The target was a papain-family cysteine protease protein from Bacteria, and the binder was an antibody Fv made of two chains, VH and VL. The effects on binding were estimated from modeled structures, as the structures themselves were computed, and none of it has been tested by experiment. Residues are numbered sequentially along each chain as shown.

Target sequence: MAQHLNQMKGCLASGYPFIIGFAVYESFESKKVAETGHAPMPAHAEKMLGGHCVLVVGYDDAHQRFILRNSWGVAWGMEGYFTLPYGYLMDPNLSSDFWTIRLVAA

Starting binder: VH: QVQLVQSGAEVKETGESLNISCKVSGNSSLYALISWVRQMPGNGLEWMGRIFPGISVTNYRPSFQGHVTISADKSTSTAYLQWRSLKASDTAMYYCARREYSYSDDDDDPYIKMIWGQGTMVTVSS VL: EIVMTQSPLTLPVTPGAPASISCRSSQSLVAGRGVTGLDWYLQKPGQSPQLLIYLASNRLSGVPDRFSGSGSGTDFTLKISRVEAEDVGVYYCMQRYEDPDFGQGTRLEIK

The chemical problem was a mixed surface. On one side the target offered a greasy patch, V57, I67, M78 and Y81, edged by the acids D60 and E79 and by H38, H63 and R65. On the other lay a helix carrying both signs of charge, E29, K31, K32 and E35, and beside it a loop with W72, A75 and W76. A binder had to bury the greasy part without leaving the surrounding charges unanswered. In the starting model, VH covered the patch with Y31, F52 and I55, and set R50 against E79. VL placed R33 against E29 and between the two tryptophans, while its Y54 met E35.

The first variant carried VH F52->L, in CDR-H2. As a result of this replacement, predicted affinity held, and the baseline stayed as it was. F52 had packed on target I67, M78 and Y81; L52 kept only Y81. Leucine is still hydrophobic, which may be why the smaller side chain was tolerated, though the contacts alone would have suggested some loss.

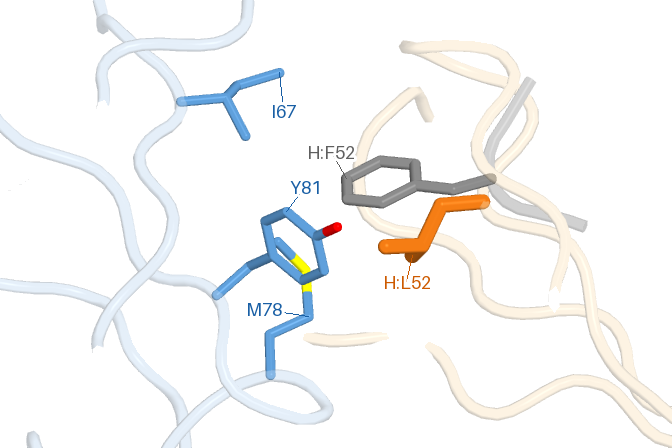
VH F52->L, with the old side chain in gray, the new one in orange, and target residues I67, M78 and Y81 in blue. These views use one predicted model apiece and draw its polar contacts as dashes; a bond that most other predictions lack is treated as absent in the text.

Re: VL A31->G on this binder, it was predicted to bind the target just like the baseline, which was kept. This CDR-L1 position sat at the edge of the interface. A31 grazed W72 and A75, and G31 grazed W72 alone. Removing a single methyl group from so slight a contact probably left little to lose.

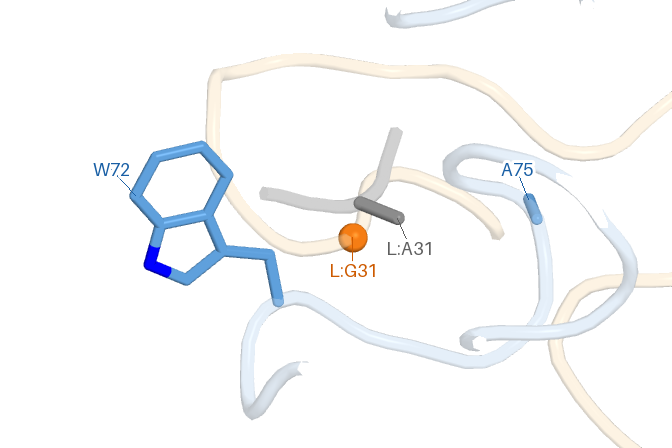
VL A31->G beside target residues W72 and A75.

If the binder underwent VH Y31->L, in CDR-H1, its complex with the target was predicted to form more readily, and L31 entered the baseline. The old tyrosine and the new leucine packed on the same target residues, D60, I67, M78 and T83. Elsewhere, VH R99 gained a salt bridge with E79 and the backbone of VH Y101 a hydrogen bond to H38, while VH I112 lost its packing on E35. A plausible reading is that a purely aliphatic side chain suited the greasy part of this pocket better than one bearing a hydroxyl.

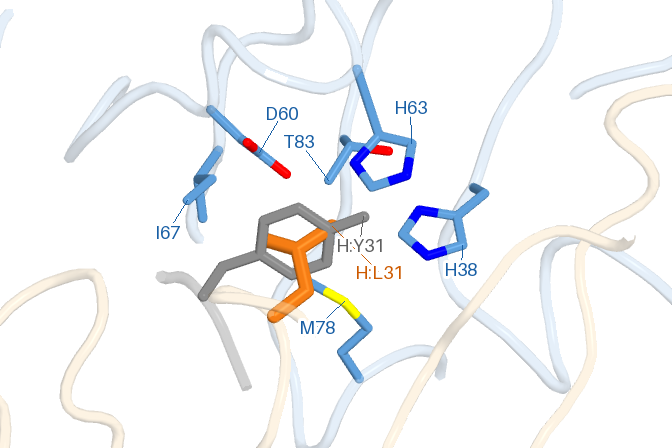
VH Y31->L among target residues H38, D60, H63, I67, M78 and T83.

Flagging VL Y54->N, a framework position next to CDR-L2: probably tighter than the baseline, according to the model, so N54 was carried forward with L31. The contacts did not explain this. Y54 had packed on target E35 and hydrogen-bonded to it, whereas N54 only brushed against it. All that can be said is that the tyrosine's visible contacts were not needed for the predicted gain.

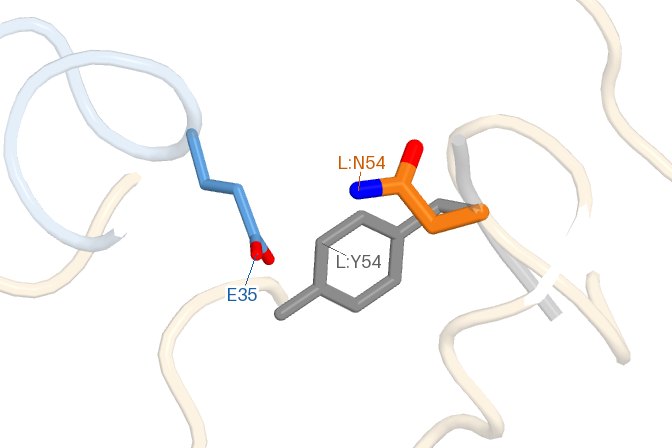
VL Y54->N near target residue E35.

The next variant changed CDR-H3 with VH Y103->S. As a result, predicted affinity decreased, and Y103 was retained. The tyrosine had packed on target H38, H63 and R65; the serine held no steady contact with the target. The hydrogen bond from the backbone of VH Y101 to H38 and the salt bridge from VH D107 to K32 were also lost, and some new packing on K32, T36 and E35 did not make up for it. Serine was probably too small to cover the ground the aromatic ring had covered.

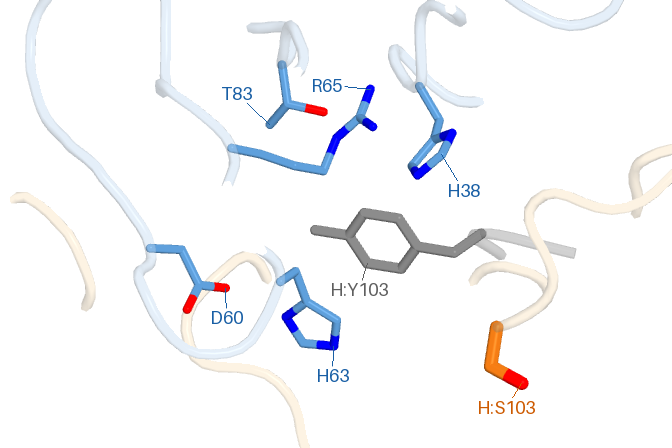
VH Y103->S among target residues H38, D60, H63, R65 and T83.

Re: VH L31->F on this binder, it was predicted to bind the target more loosely than the baseline, which kept L31. F31 still packed on D60, I67 and T83 and added H38, but it lost M78, and the salt bridge between VH D107 and K32 disappeared. Phenylalanine is as greasy as leucine, so hydrophobicity alone does not account for the preference here; the difference in shape may matter.

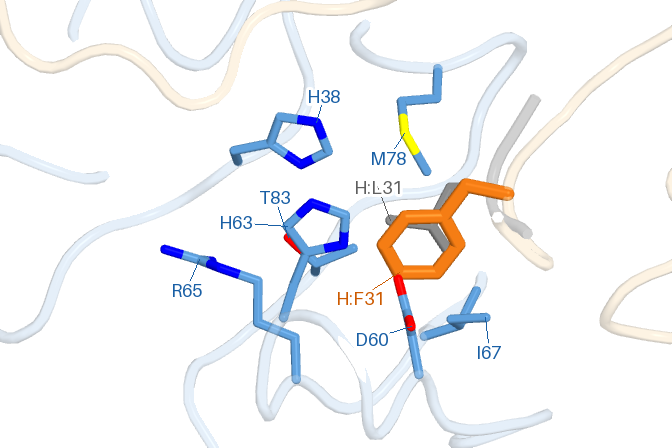
VH L31->F among target residues H38, D60, H63, R65, I67, M78 and T83.

If the binder underwent VH L31->N together with VH Y111->H, in CDR-H3, its complex was predicted to form as readily as before, and neither replacement was adopted. N31 kept packing on D60 but gave up I67, M78 and T83, as a polar side chain might. H111 stayed packed on K32, E35 and T36, as Y111 had, and added a hydrogen bond to E35. The new bond may have offset the lost packing, but the two replacements were never separated.

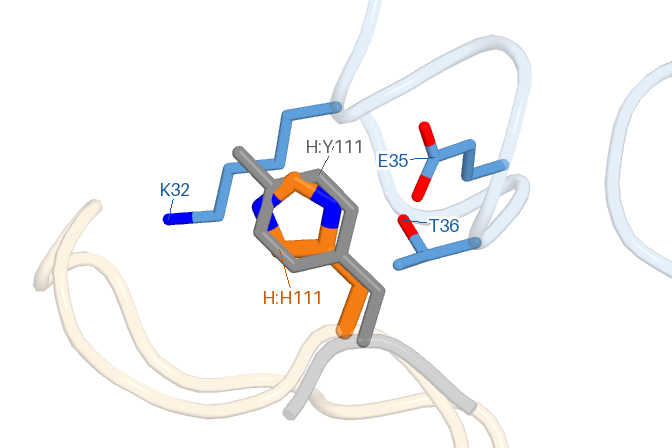
VH Y111->H beside target residues K32, E35 and T36.

Flagging VH Y103->K: probably much looser than the baseline, by prediction, so Y103 stayed. K103 barely reached H63, and the packing on H38 and R65 was gone. VH Y101 lost its hydrogen bonds to H38 and E79, and the backbone of VH S104 lost one to K32. Lysine brings a positive charge close to R65, and like charges repel, which likely made it a poor stand-in for a neutral aromatic ring.

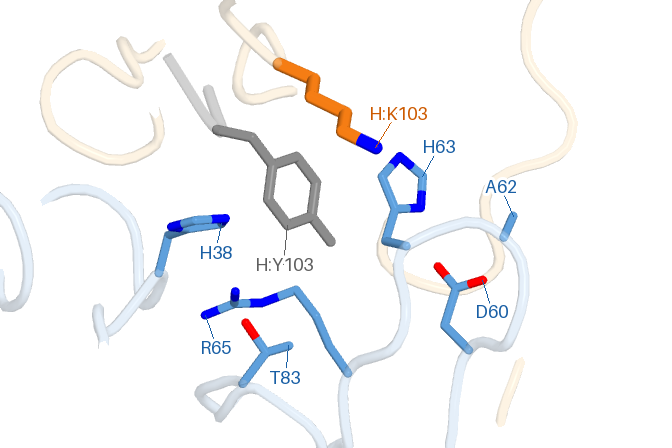
VH Y103->K among target residues H38, D60, A62, H63, R65 and T83.

Two VH replacements came together in the following variant, L31->P in CDR-H1 and D105->G in CDR-H3. As a result, predicted affinity decreased sharply, and the baseline was unchanged. P31 packed on D60, H63 and T83 and made a backbone hydrogen bond to H38, but lost I67 and M78. D105 had only grazed K32, and G105 touched nothing steadily. The hydrogen bonds of VH Y101 to H38 and E79 and of VH S104 to K32 vanished too. Proline and glycine both alter how a backbone can bend, which may have disturbed the loops, but the share of each is unknown.

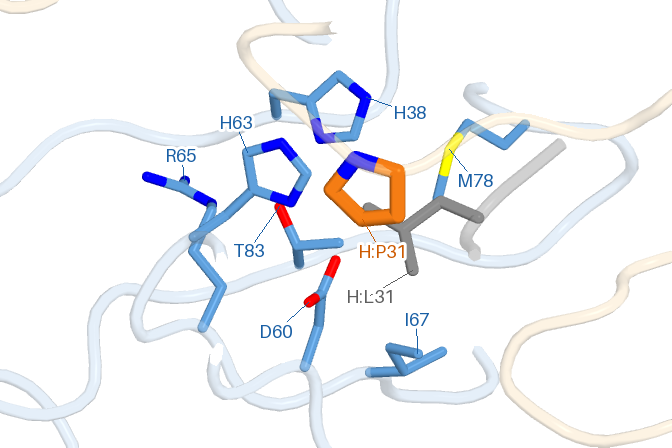
VH L31->P among target residues H38, D60, H63, R65, I67, M78 and T83.

Re: VH L31->Y with VH Y103->S on this binder, it was predicted to bind the target far more loosely, and both baseline residues were kept. Y31 now packed on I67 alone. S103 packed on H63 and hydrogen-bonded to it, but lost H38 and R65. A new salt bridge between VH D105 and R65 did not rescue the variant. Y103->S had already been predicted to weaken binding by itself, so it probably contributed; how much Y31 added was not isolated.

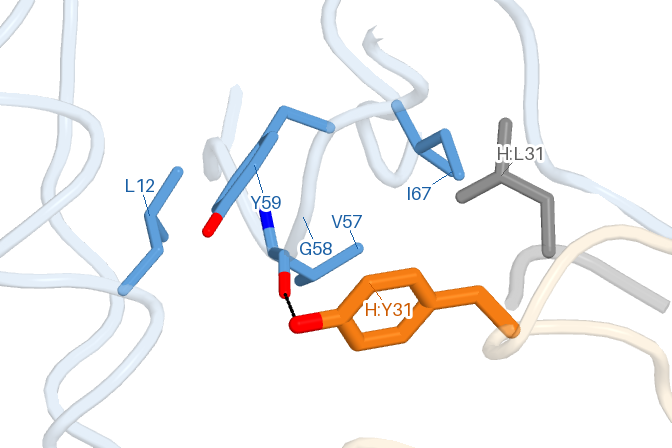
VH L31->Y, with the old binder laid onto the new pose, near target residues L12, V57, G58, Y59 and I67.

If the binder underwent VL T36->I, in CDR-L1, its complex was predicted to form as readily, and T36 was left in place. Neither the threonine nor the isoleucine had a steady contact with the target, so the extra hydrophobic bulk probably had nothing to act on.

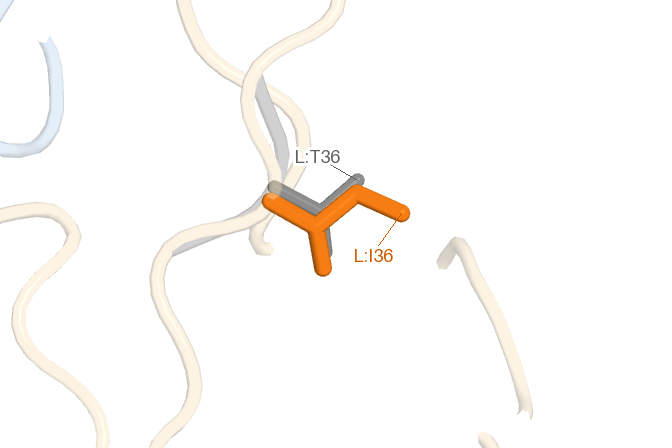
VL T36->I, with no target residue close enough to be drawn.

Flagging VH S29->D, in CDR-H1, with VH G54->R, in CDR-H2: probably tighter than the baseline, again by prediction, and both were carried forward. S29 had only skimmed D60 and H63, while D29 packed on H63. G54 had touched nothing steadily; R54 formed a salt bridge with D60, hydrogen-bonded to the backbone of Y59, and packed on D60 and I67. VH Y103 also gained a hydrogen bond to D60. An arginine facing an acid is a natural charge match and a likely contributor, but the pair was not split, so the gain belongs to both.

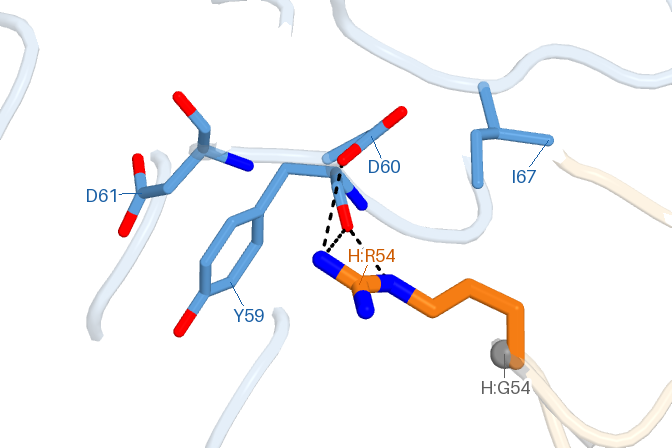
VH G54->R near target residues Y59, D60, D61 and I67.

The next variant carried VL R96->L, in CDR-L3. As a result, predicted affinity decreased, and R96 remained. The local contacts did not explain it: R96 had barely met V74 and A75, and L96 even shared a backbone-to-backbone hydrogen bond with A75. The visible losses were on VH, where L31 no longer packed on M78, Y101 no longer packed on H38, and Y103 lost its hydrogen bond to D60.

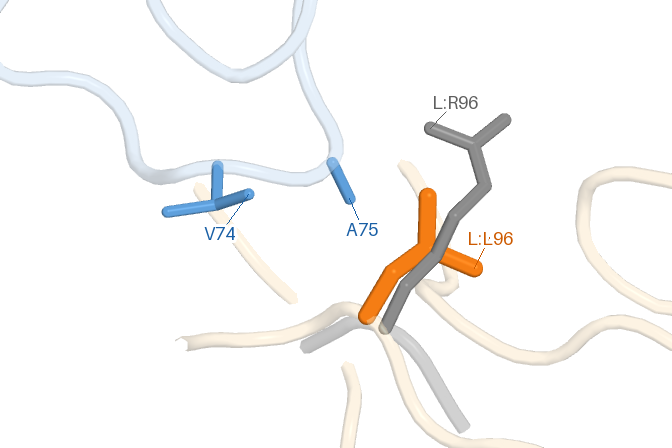
VL R96->L near target residues V74 and A75.

Re: VL R33->N on this binder, it was predicted to bind the target more loosely, so R33 was kept. N33 still packed on W72 and W76, just as the arginine had, but the salt bridge with E29 was gone. Asparagine carries no charge, and the lost pairing with the acid is the likeliest reason.

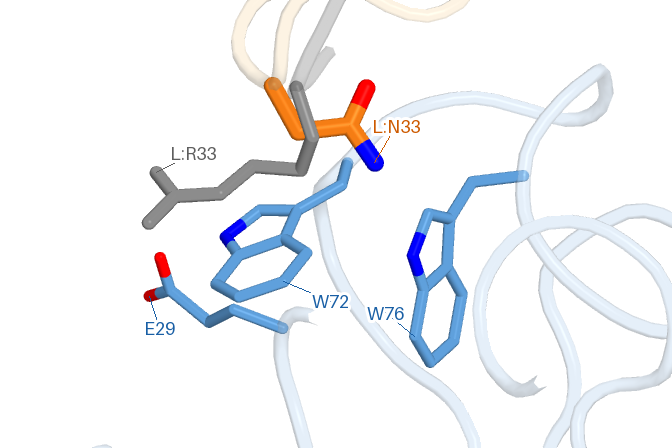
VL R33->N near target residues E29, W72 and W76.

If the binder underwent VH Y103->Q together with VL V35->L, in CDR-L1, its complex was predicted to form less readily, and the baseline was kept. Q103 only skimmed H38 and H63, losing R65 and the hydrogen bond to D60. L35 kept W76 but lost A75. The salt bridge between VH R99 and E79 also went. Glutamine is polar but has no aromatic ring, which may be why it covered this spot poorly; the part played by L35 is unresolved.

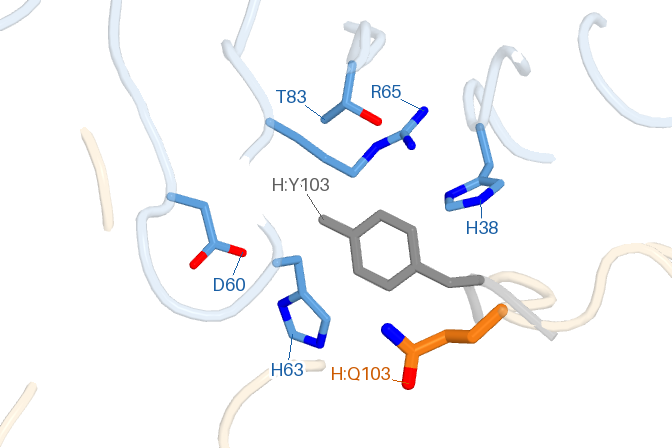
VH Y103->Q among target residues H38, D60, H63, R65 and T83.

The best design was therefore the baseline carrying VH S29->D, Y31->L and G54->R with VL Y54->N, and it was predicted to bind far more tightly than the starting binder.

Final binder: VH: QVQLVQSGAEVKETGESLNISCKVSGNSDLLALISWVRQMPGNGLEWMGRIFPRISVTNYRPSFQGHVTISADKSTSTAYLQWRSLKASDTAMYYCARREYSYSDDDDDPYIKMIWGQGTMVTVSS VL: EIVMTQSPLTLPVTPGAPASISCRSSQSLVAGRGVTGLDWYLQKPGQSPQLLINLASNRLSGVPDRFSGSGSGTDFTLKISRVEAEDVGVYYCMQRYEDPDFGQGTRLEIK

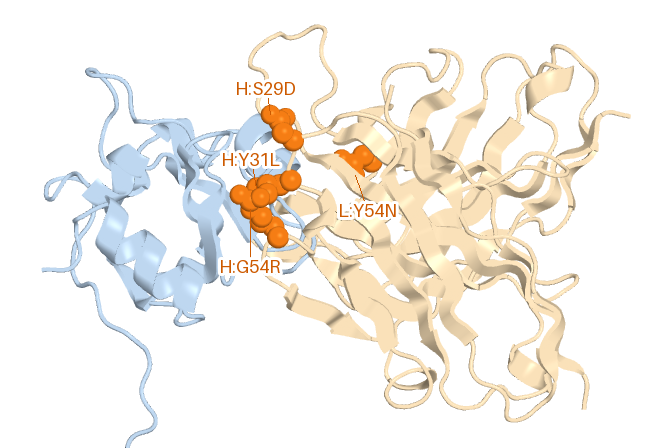
The whole final complex, with the target in pale blue, the binder in pale orange, and the side chains that differ from the start as orange spheres.

For this target, the predictions favored a greasy center with charges matched around it. At VH 31, over I67 and M78, they favored leucine above tyrosine or phenylalanine; asparagine held level only alongside Y111->H, and proline fared badly alongside D105->G. VH 103 called for tyrosine, which spans H38, H63 and R65. Serine and lysine were both predicted to be worse there, lysine markedly so, and glutamine did no better in its paired variant. Small side chains and added positive charge are best avoided at that spot.

Near D60, the predictions favored arginine at VH 54, with the caution that it was tried only together with D29. At VL 33, they favored arginine, which can answer E29 while resting on the tryptophans. Arginine at VL 96 was also worth keeping, for reasons the contacts left unclear. VL 54 did not need its tyrosine, and VH 52 accepted either phenylalanine or leucine. VL 31 and VL 36 mattered little in the replacements tried. VH R50, R99 and Y101 all engaged E79 in the final model, but none was itself replaced, so their importance remains an inference.